# Shaping a minibinder against an ArsR/SmtB family regulator

A lone tryptophan marks this site, sitting on a helix just ahead of two arginines, with a pair of strands nearby. The target was a bacterial metalloregulator of the ArsR/SmtB transcription factor family, and the binder was an 81-residue helical miniprotein.

Target sequence: METITLHHSAPQAVSLLKAMANERRLLILCYLLEGELSVGTMSDRLELSQSALSQHLAWLRRDGLVATRKESQTVFYRLRSQEVKSMIQLLQQMYC

Starting binder: SSSSSSSRIRSSLIRRFRAAAARALRRNAGGSAQELFDMLMVIFMDFVDEIEELDVSKEEKEEIFEELLEAFQEILRELSQ

All structures and binding outcomes here were computed, not measured, and may be mistaken. Mutations always refer to the binder, and each variant was compared with the running best, initially the starting design, which had no reliably modelled binding position.

## The strands and the neighbouring helix

Swapping in methionine 41 to glutamate and aspartate 46 to asparagine gave a far stronger predicted binder. On the binder's second helix, Glu41 lay against target Val39, Val75 and Tyr77 and hydrogen-bonded to that tyrosine, while Asn46 hydrogen-bonded to target Lys70. Glutamate can offer both a nonpolar stem and a polar tip, though either mutation might have driven the gain. This variant became the running best.

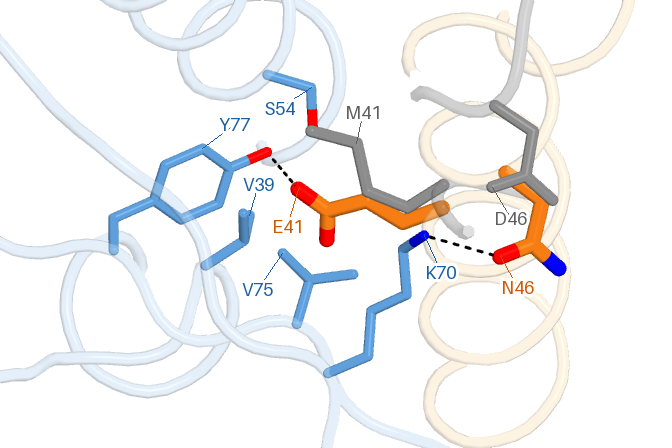
Methionine 41 to glutamate and aspartate 46 to asparagine near target Val39, Lys70 and Tyr77, with old side chains gray, new ones orange and target residues blue. Here and below, any dashes link polar atoms that lie close in one sampled model; the text goes by what most predictions agree on, which may be fewer bonds.

Following glutamate 41 to lysine and aspartate 49 to leucine, the complex showed severely impaired predicted binding. No dependable placement remained. Lysine cannot accept a hydrogen bond as Glu41 could, and leucine cannot reproduce Asp49's salt bridges to target Arg61 and Lys70.

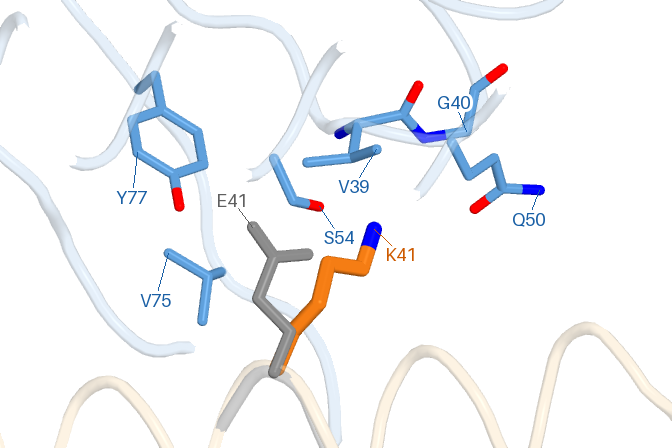
Glutamate 41 to lysine, laid onto the earlier pose near target Val39, Val75 and Tyr77.

Asparagine 46 to serine with leucine 69 to aspartate made the modelled binder bind far worse, leaving its position uncertain. Leu69, on the third helix, had rested on target Gln55, Ala58 and Trp59, a largely nonpolar patch probably ill suited to a charge. Serine may also have been too short to reach target Lys70.

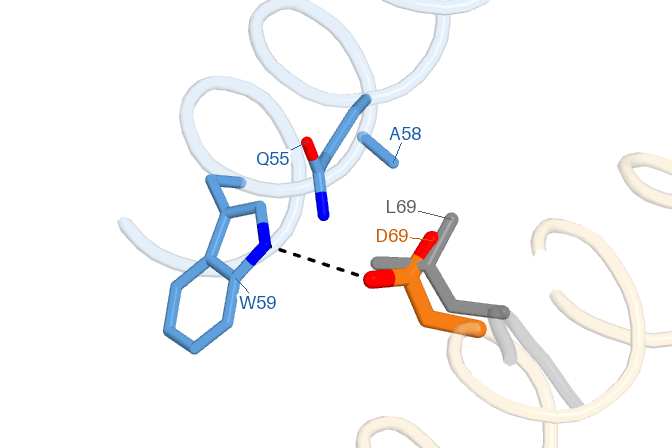
Leucine 69 to aspartate beside target Gln55, Ala58 and Trp59.

Valine 42 to phenylalanine with aspartate 49 to leucine appeared roughly inconsequential for predicted binding, and was not kept. Val42 had touched target Gln73, Thr74 and Val75; the ring instead met Lys70 and Gln73. Leu49 gave up the salt bridges, while binder Phe37 gained packing on target Val39 and Ser54. Leucine's tolerance here suggests that Lys41 caused the earlier collapse, although new contacts may have masked a cost.

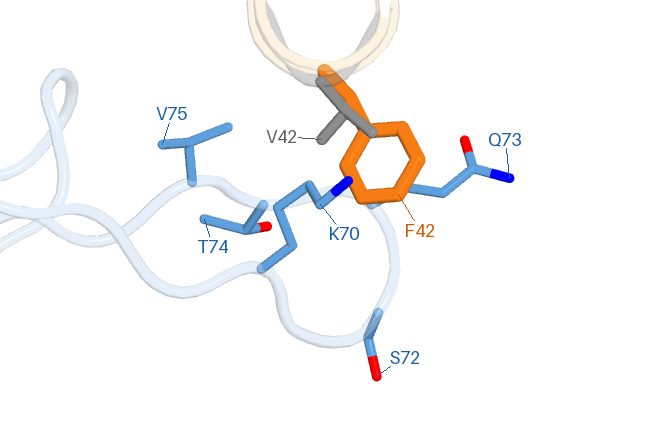
Valine 42 to phenylalanine near target Lys70, Gln73 and Val75.

## The third helix and its surroundings

With alanine 33 to leucine and arginine 77 to asparagine, the binder was predicted to hold the target less firmly. Neither original residue had made a lasting contact, and Asn77 added a hydrogen bond to target Ser51. Binder Glu41 gained a bond to target Ser54 but lost packing on Tyr77. These small exchanges did not clearly explain the decline.

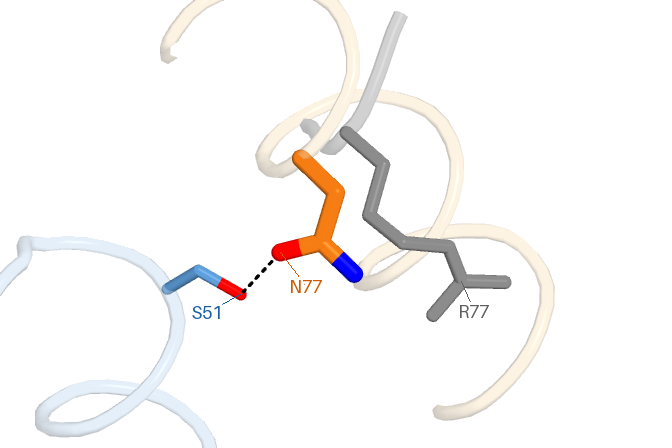
Arginine 77 to asparagine beside target Ser51.

Introducing aspartate 38 to serine and phenylalanine 65 to serine produced a much weaker predicted binder, with no settled position. Asp38 had only grazed target Gln73 and Thr74, whereas Phe65 had covered Ala58 and Arg62. Losing that broad ring was the likelier cause.

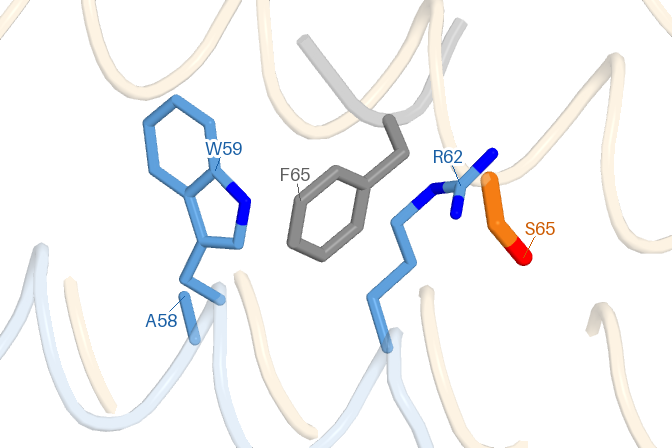
Phenylalanine 65 to serine near target Ala58, Trp59 and Arg62.

After leucine 69 to lysine and phenylalanine 72 to tyrosine, modelled binding fell sharply. The binder adopted a different pose, in which Lys69 merely brushed target Gln55 and Tyr72 lacked even phenylalanine's faint contact with Ser54. Both charges had now accompanied large losses at position 69, suggesting a need for hydrophobic packing.

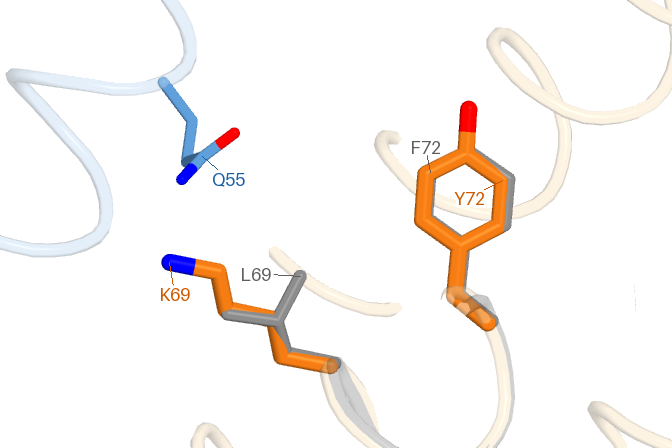
Leucine 69 to lysine and phenylalanine 72 to tyrosine near target Gln55, with the old binder laid onto the new pose.

Valine 42 to aspartate with phenylalanine 65 to lysine made predicted binding far worse, and the binder could not be placed reliably. Charges replaced hydrophobic groups that had lain against target Val75 and Ala58, respectively. Burying either could be costly, and Lys65 might also have been repelled by target Arg62.

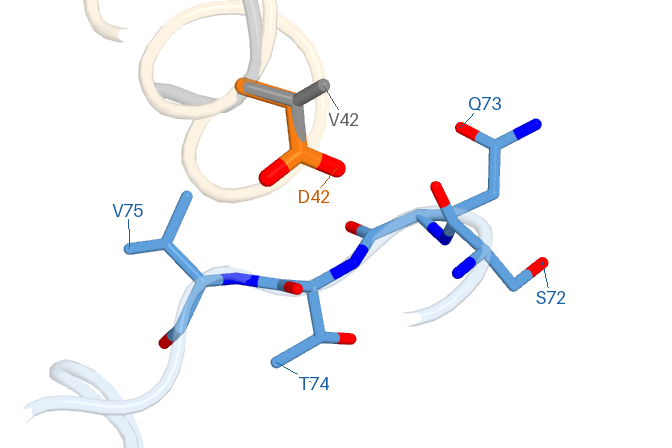
Valine 42 to aspartate, laid onto the earlier pose near target Gln73, Thr74 and Val75.

## Along the second helix

Phenylalanine 37 to tyrosine with aspartate 49 to asparagine appeared highly detrimental to predicted binding. Tyr37 still touched target Gln50, and Asn49 traded the salt bridges for a hydrogen bond to Arg61. Binder Glu41 and Met45 both lost packing on target Tyr77. Since Leu49 had been tolerated, the missing charge alone was an incomplete explanation.

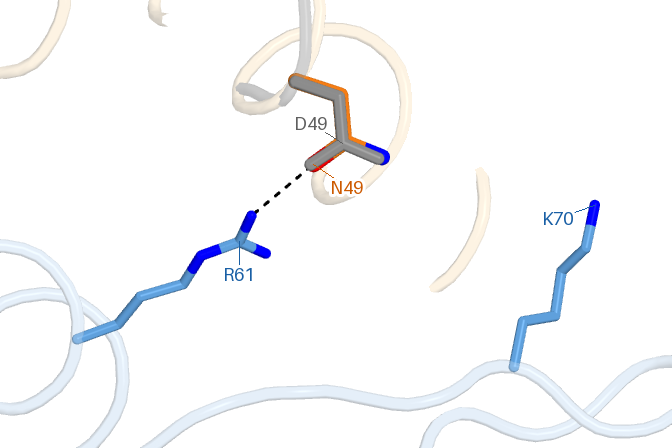
Aspartate 49 to asparagine near target Arg61 and Lys70.

With methionine 45 to valine and glutamate 70 to alanine, the modelled binder held the target more firmly, and became the running best. Met45 had spanned target Arg61, Thr68, Val75 and Tyr77; valine touched only Thr68 and Val75. Binder Val48 now packed on target Arg61, and binder Glu41 bonded to target Ser54. The smaller side chain may have let the helix settle. Position 70 made no lasting contact before or after, but alanine could have stabilized its own helix.

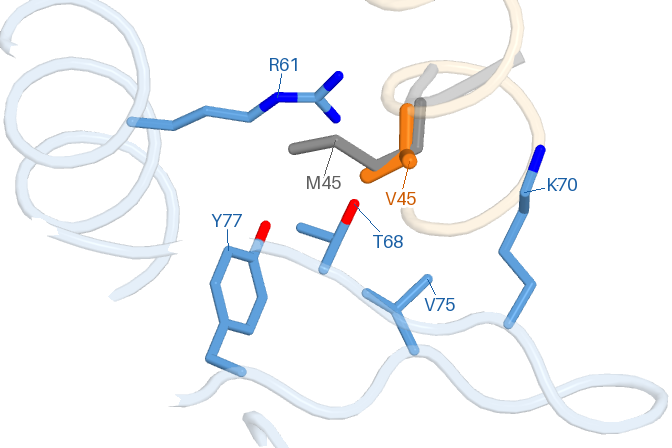
Methionine 45 to valine among target Arg61, Thr68, Val75 and Tyr77.

Swapping in valine 48 to alanine and glutamate 66 to glycine left a far weaker predicted binder. Ala48 scarcely reached target Arg61, and Gly66 lost the salt bridge to Arg62. Binder Phe65 also slipped off target Ala58. Besides removing contacts, the pair may have loosened the third helix, since glycine favors flexibility.

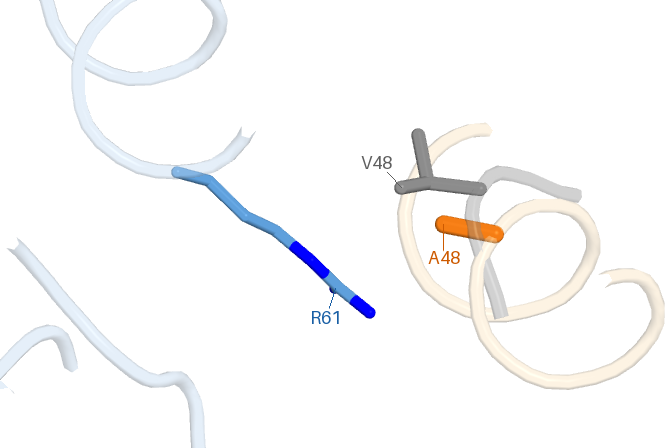
Valine 48 to alanine beside target Arg61.

Following valine 42 to threonine and phenylalanine 65 to aspartate, computed binding was greatly impaired and no trustworthy pose emerged. Threonine kept valine's shape but brought a hydroxyl to the target's strand, while aspartate replaced the ring on target Ala58 and Arg62. Even a charge complementary to arginine apparently could not substitute for that packing, though Thr42 may have contributed.

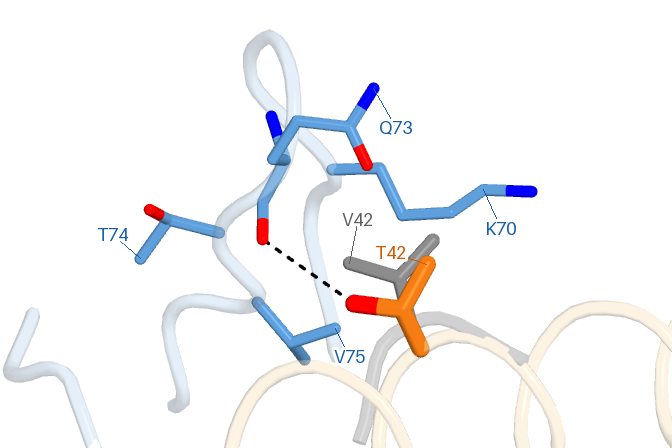
Valine 42 to threonine near target Gln73, Thr74 and Val75.

Phenylalanine 37 to tryptophan with valine 42 to alanine made the binder bind worse in the prediction. Trp37 extended from target Gln50 to Ser51, but Ala42 only skimmed Gln73 and Val75. The extra aromatic contact perhaps could not offset the thinner packing there.

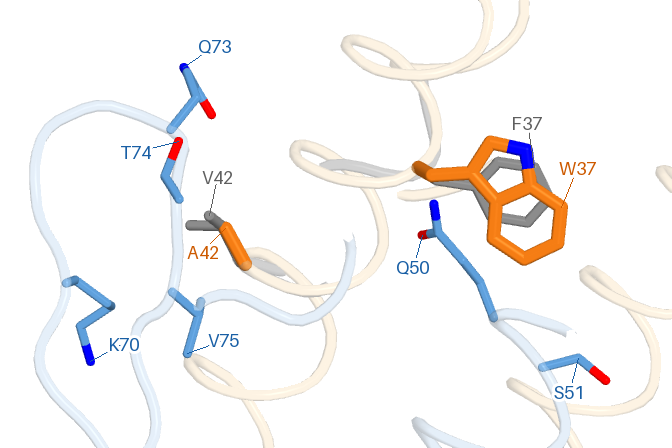
Valine 42 to alanine and phenylalanine 37 to tryptophan near target Gln50, Ser51, Gln73 and Val75.

Aspartate 38 to proline with valine 48 to proline appeared very damaging to predicted binding. Position 38 stayed marginal and Pro48 still touched target Arg61, but binder Gln34 lost its hydrogen bond to target Gln50, and binder Glu52 its salt bridge to Arg61. Proline lacks the backbone hydrogen that helices rely on, so distortion was a plausible cause.

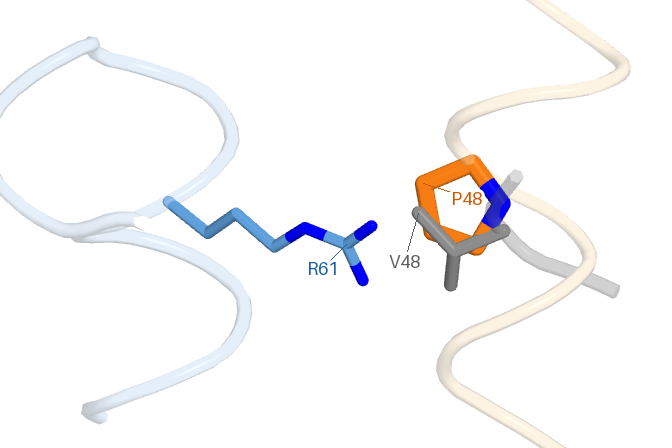
Valine 48 to proline beside target Arg61.

## Polar contacts across the site

With aspartate 49 to glycine and glutamate 52 to leucine, the binder was expected to hold far less firmly, and its placement became unreliable. Both acids had paired with target Arg61, and Asp49 with Lys70 too. Removing them together left that basic patch without acidic partners, and glycine may have weakened the helix.

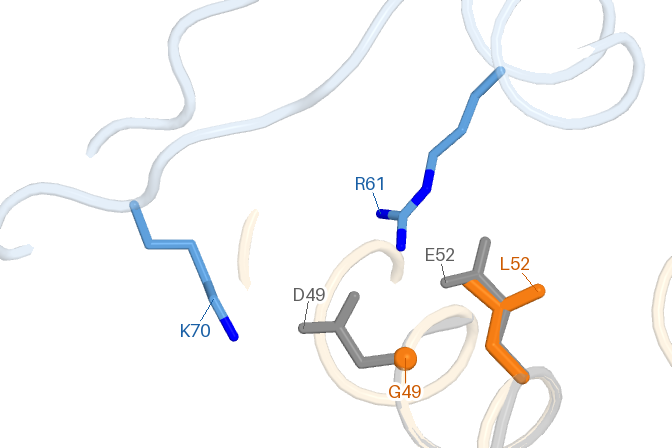
Glutamate 52 to leucine and aspartate 49 to glycine, laid onto the earlier pose near target Arg61 and Lys70.

Putting in glutamine 34 to alanine and glutamate 41 to lysine yielded a much weaker predicted binder, again without a clear pose. Gln34 had hydrogen-bonded to target Gln50, and Glu41 to Ser54 and Tyr77. This repeat loss with Lys41 suggested that those hydroxyls favor an acceptor, although lysine was never tested alone.

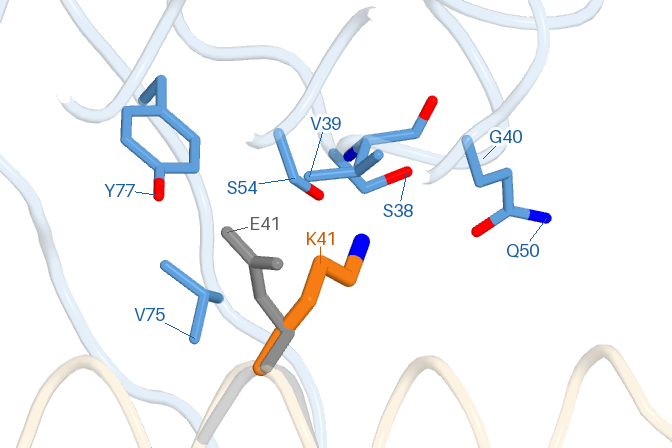
Glutamate 41 to lysine, laid onto the earlier pose near target Val39, Ser54 and Tyr77.

Following valine 48 to glutamine and phenylalanine 72 to histidine, the complex showed improved predicted binding, and both were carried forward. Gln48 kept valine's packing on target Arg61 and added hydrogen bonds to it and to the Ala58 backbone. His72 turned a glancing contact with target Ser54 into a hydrogen bond. Binder Phe65 also reached target Trp59, while binder Glu52 lost its salt bridge. Both new side chains plausibly helped by satisfying polar groups, but their shares were unresolved.

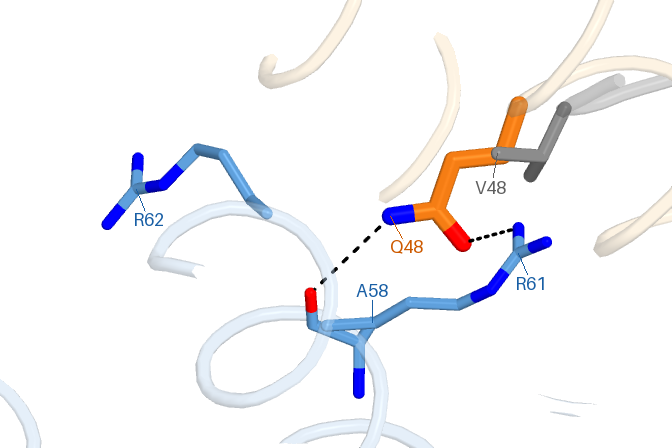
Valine 48 to glutamine near target Ala58, Arg61 and Arg62.

Glutamate 35 to methionine with glutamate 66 to lysine left the binder binding about the same in the model, so the running best stood. Position 35 had no lasting contact either way. Lys66 exchanged the salt bridge to target Arg62 for packing on Trp59, a trade that may have balanced out.

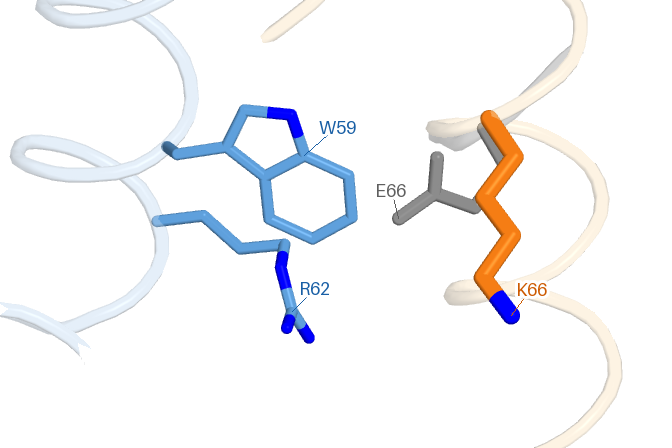
Glutamate 66 to lysine near target Trp59 and Arg62.

## The whole interface

The best design carried Glu41, Val45, Asn46, Gln48, Ala70 and His72. It had a confidently modelled interface and far better predicted binding than the start.

Final binder: SSSSSSSRIRSSLIRRFRAAAARALRRNAGGSAQELFDMLEVIFVNFQDEIEELDVSKEEKEEIFEELLAAHQEILRELSQ

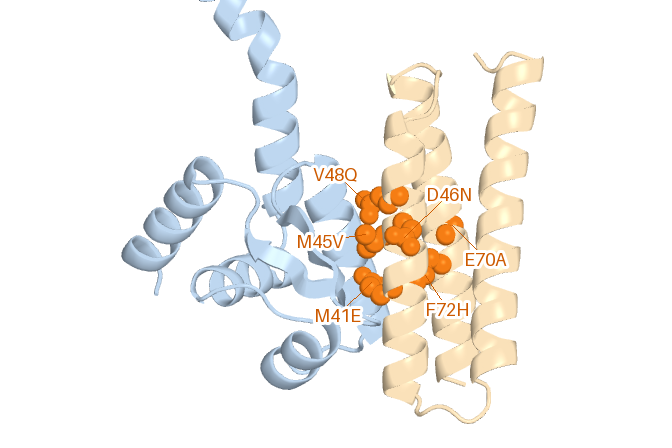
The final complex, with the target pale blue, the binder pale orange and side chains that differ from the start as orange spheres.

Because mutations came in pairs, individual preferences remain inferences. The predictions favor hydrophobic anchors at binder Phe65 and Leu69, against the target helix bearing Ala58 and Trp59. Along the target's strands, they favor a nonpolar residue larger than alanine at binder position 42 and a compact valine at 45.

Around that packing, they favor well-placed polar groups: binder Glu41 for target Ser54 and Tyr77, Asn46 for target Lys70, Gln48 with a nearby acid for target Arg61, and His72 for target Ser54. The salt bridges from binder positions 49, 52 and 66 each seemed dispensable in some setting. The predictions argue against lysine at 41, charged or small polar replacements for the hydrophobic anchors, and proline or glycine within the contacting helices.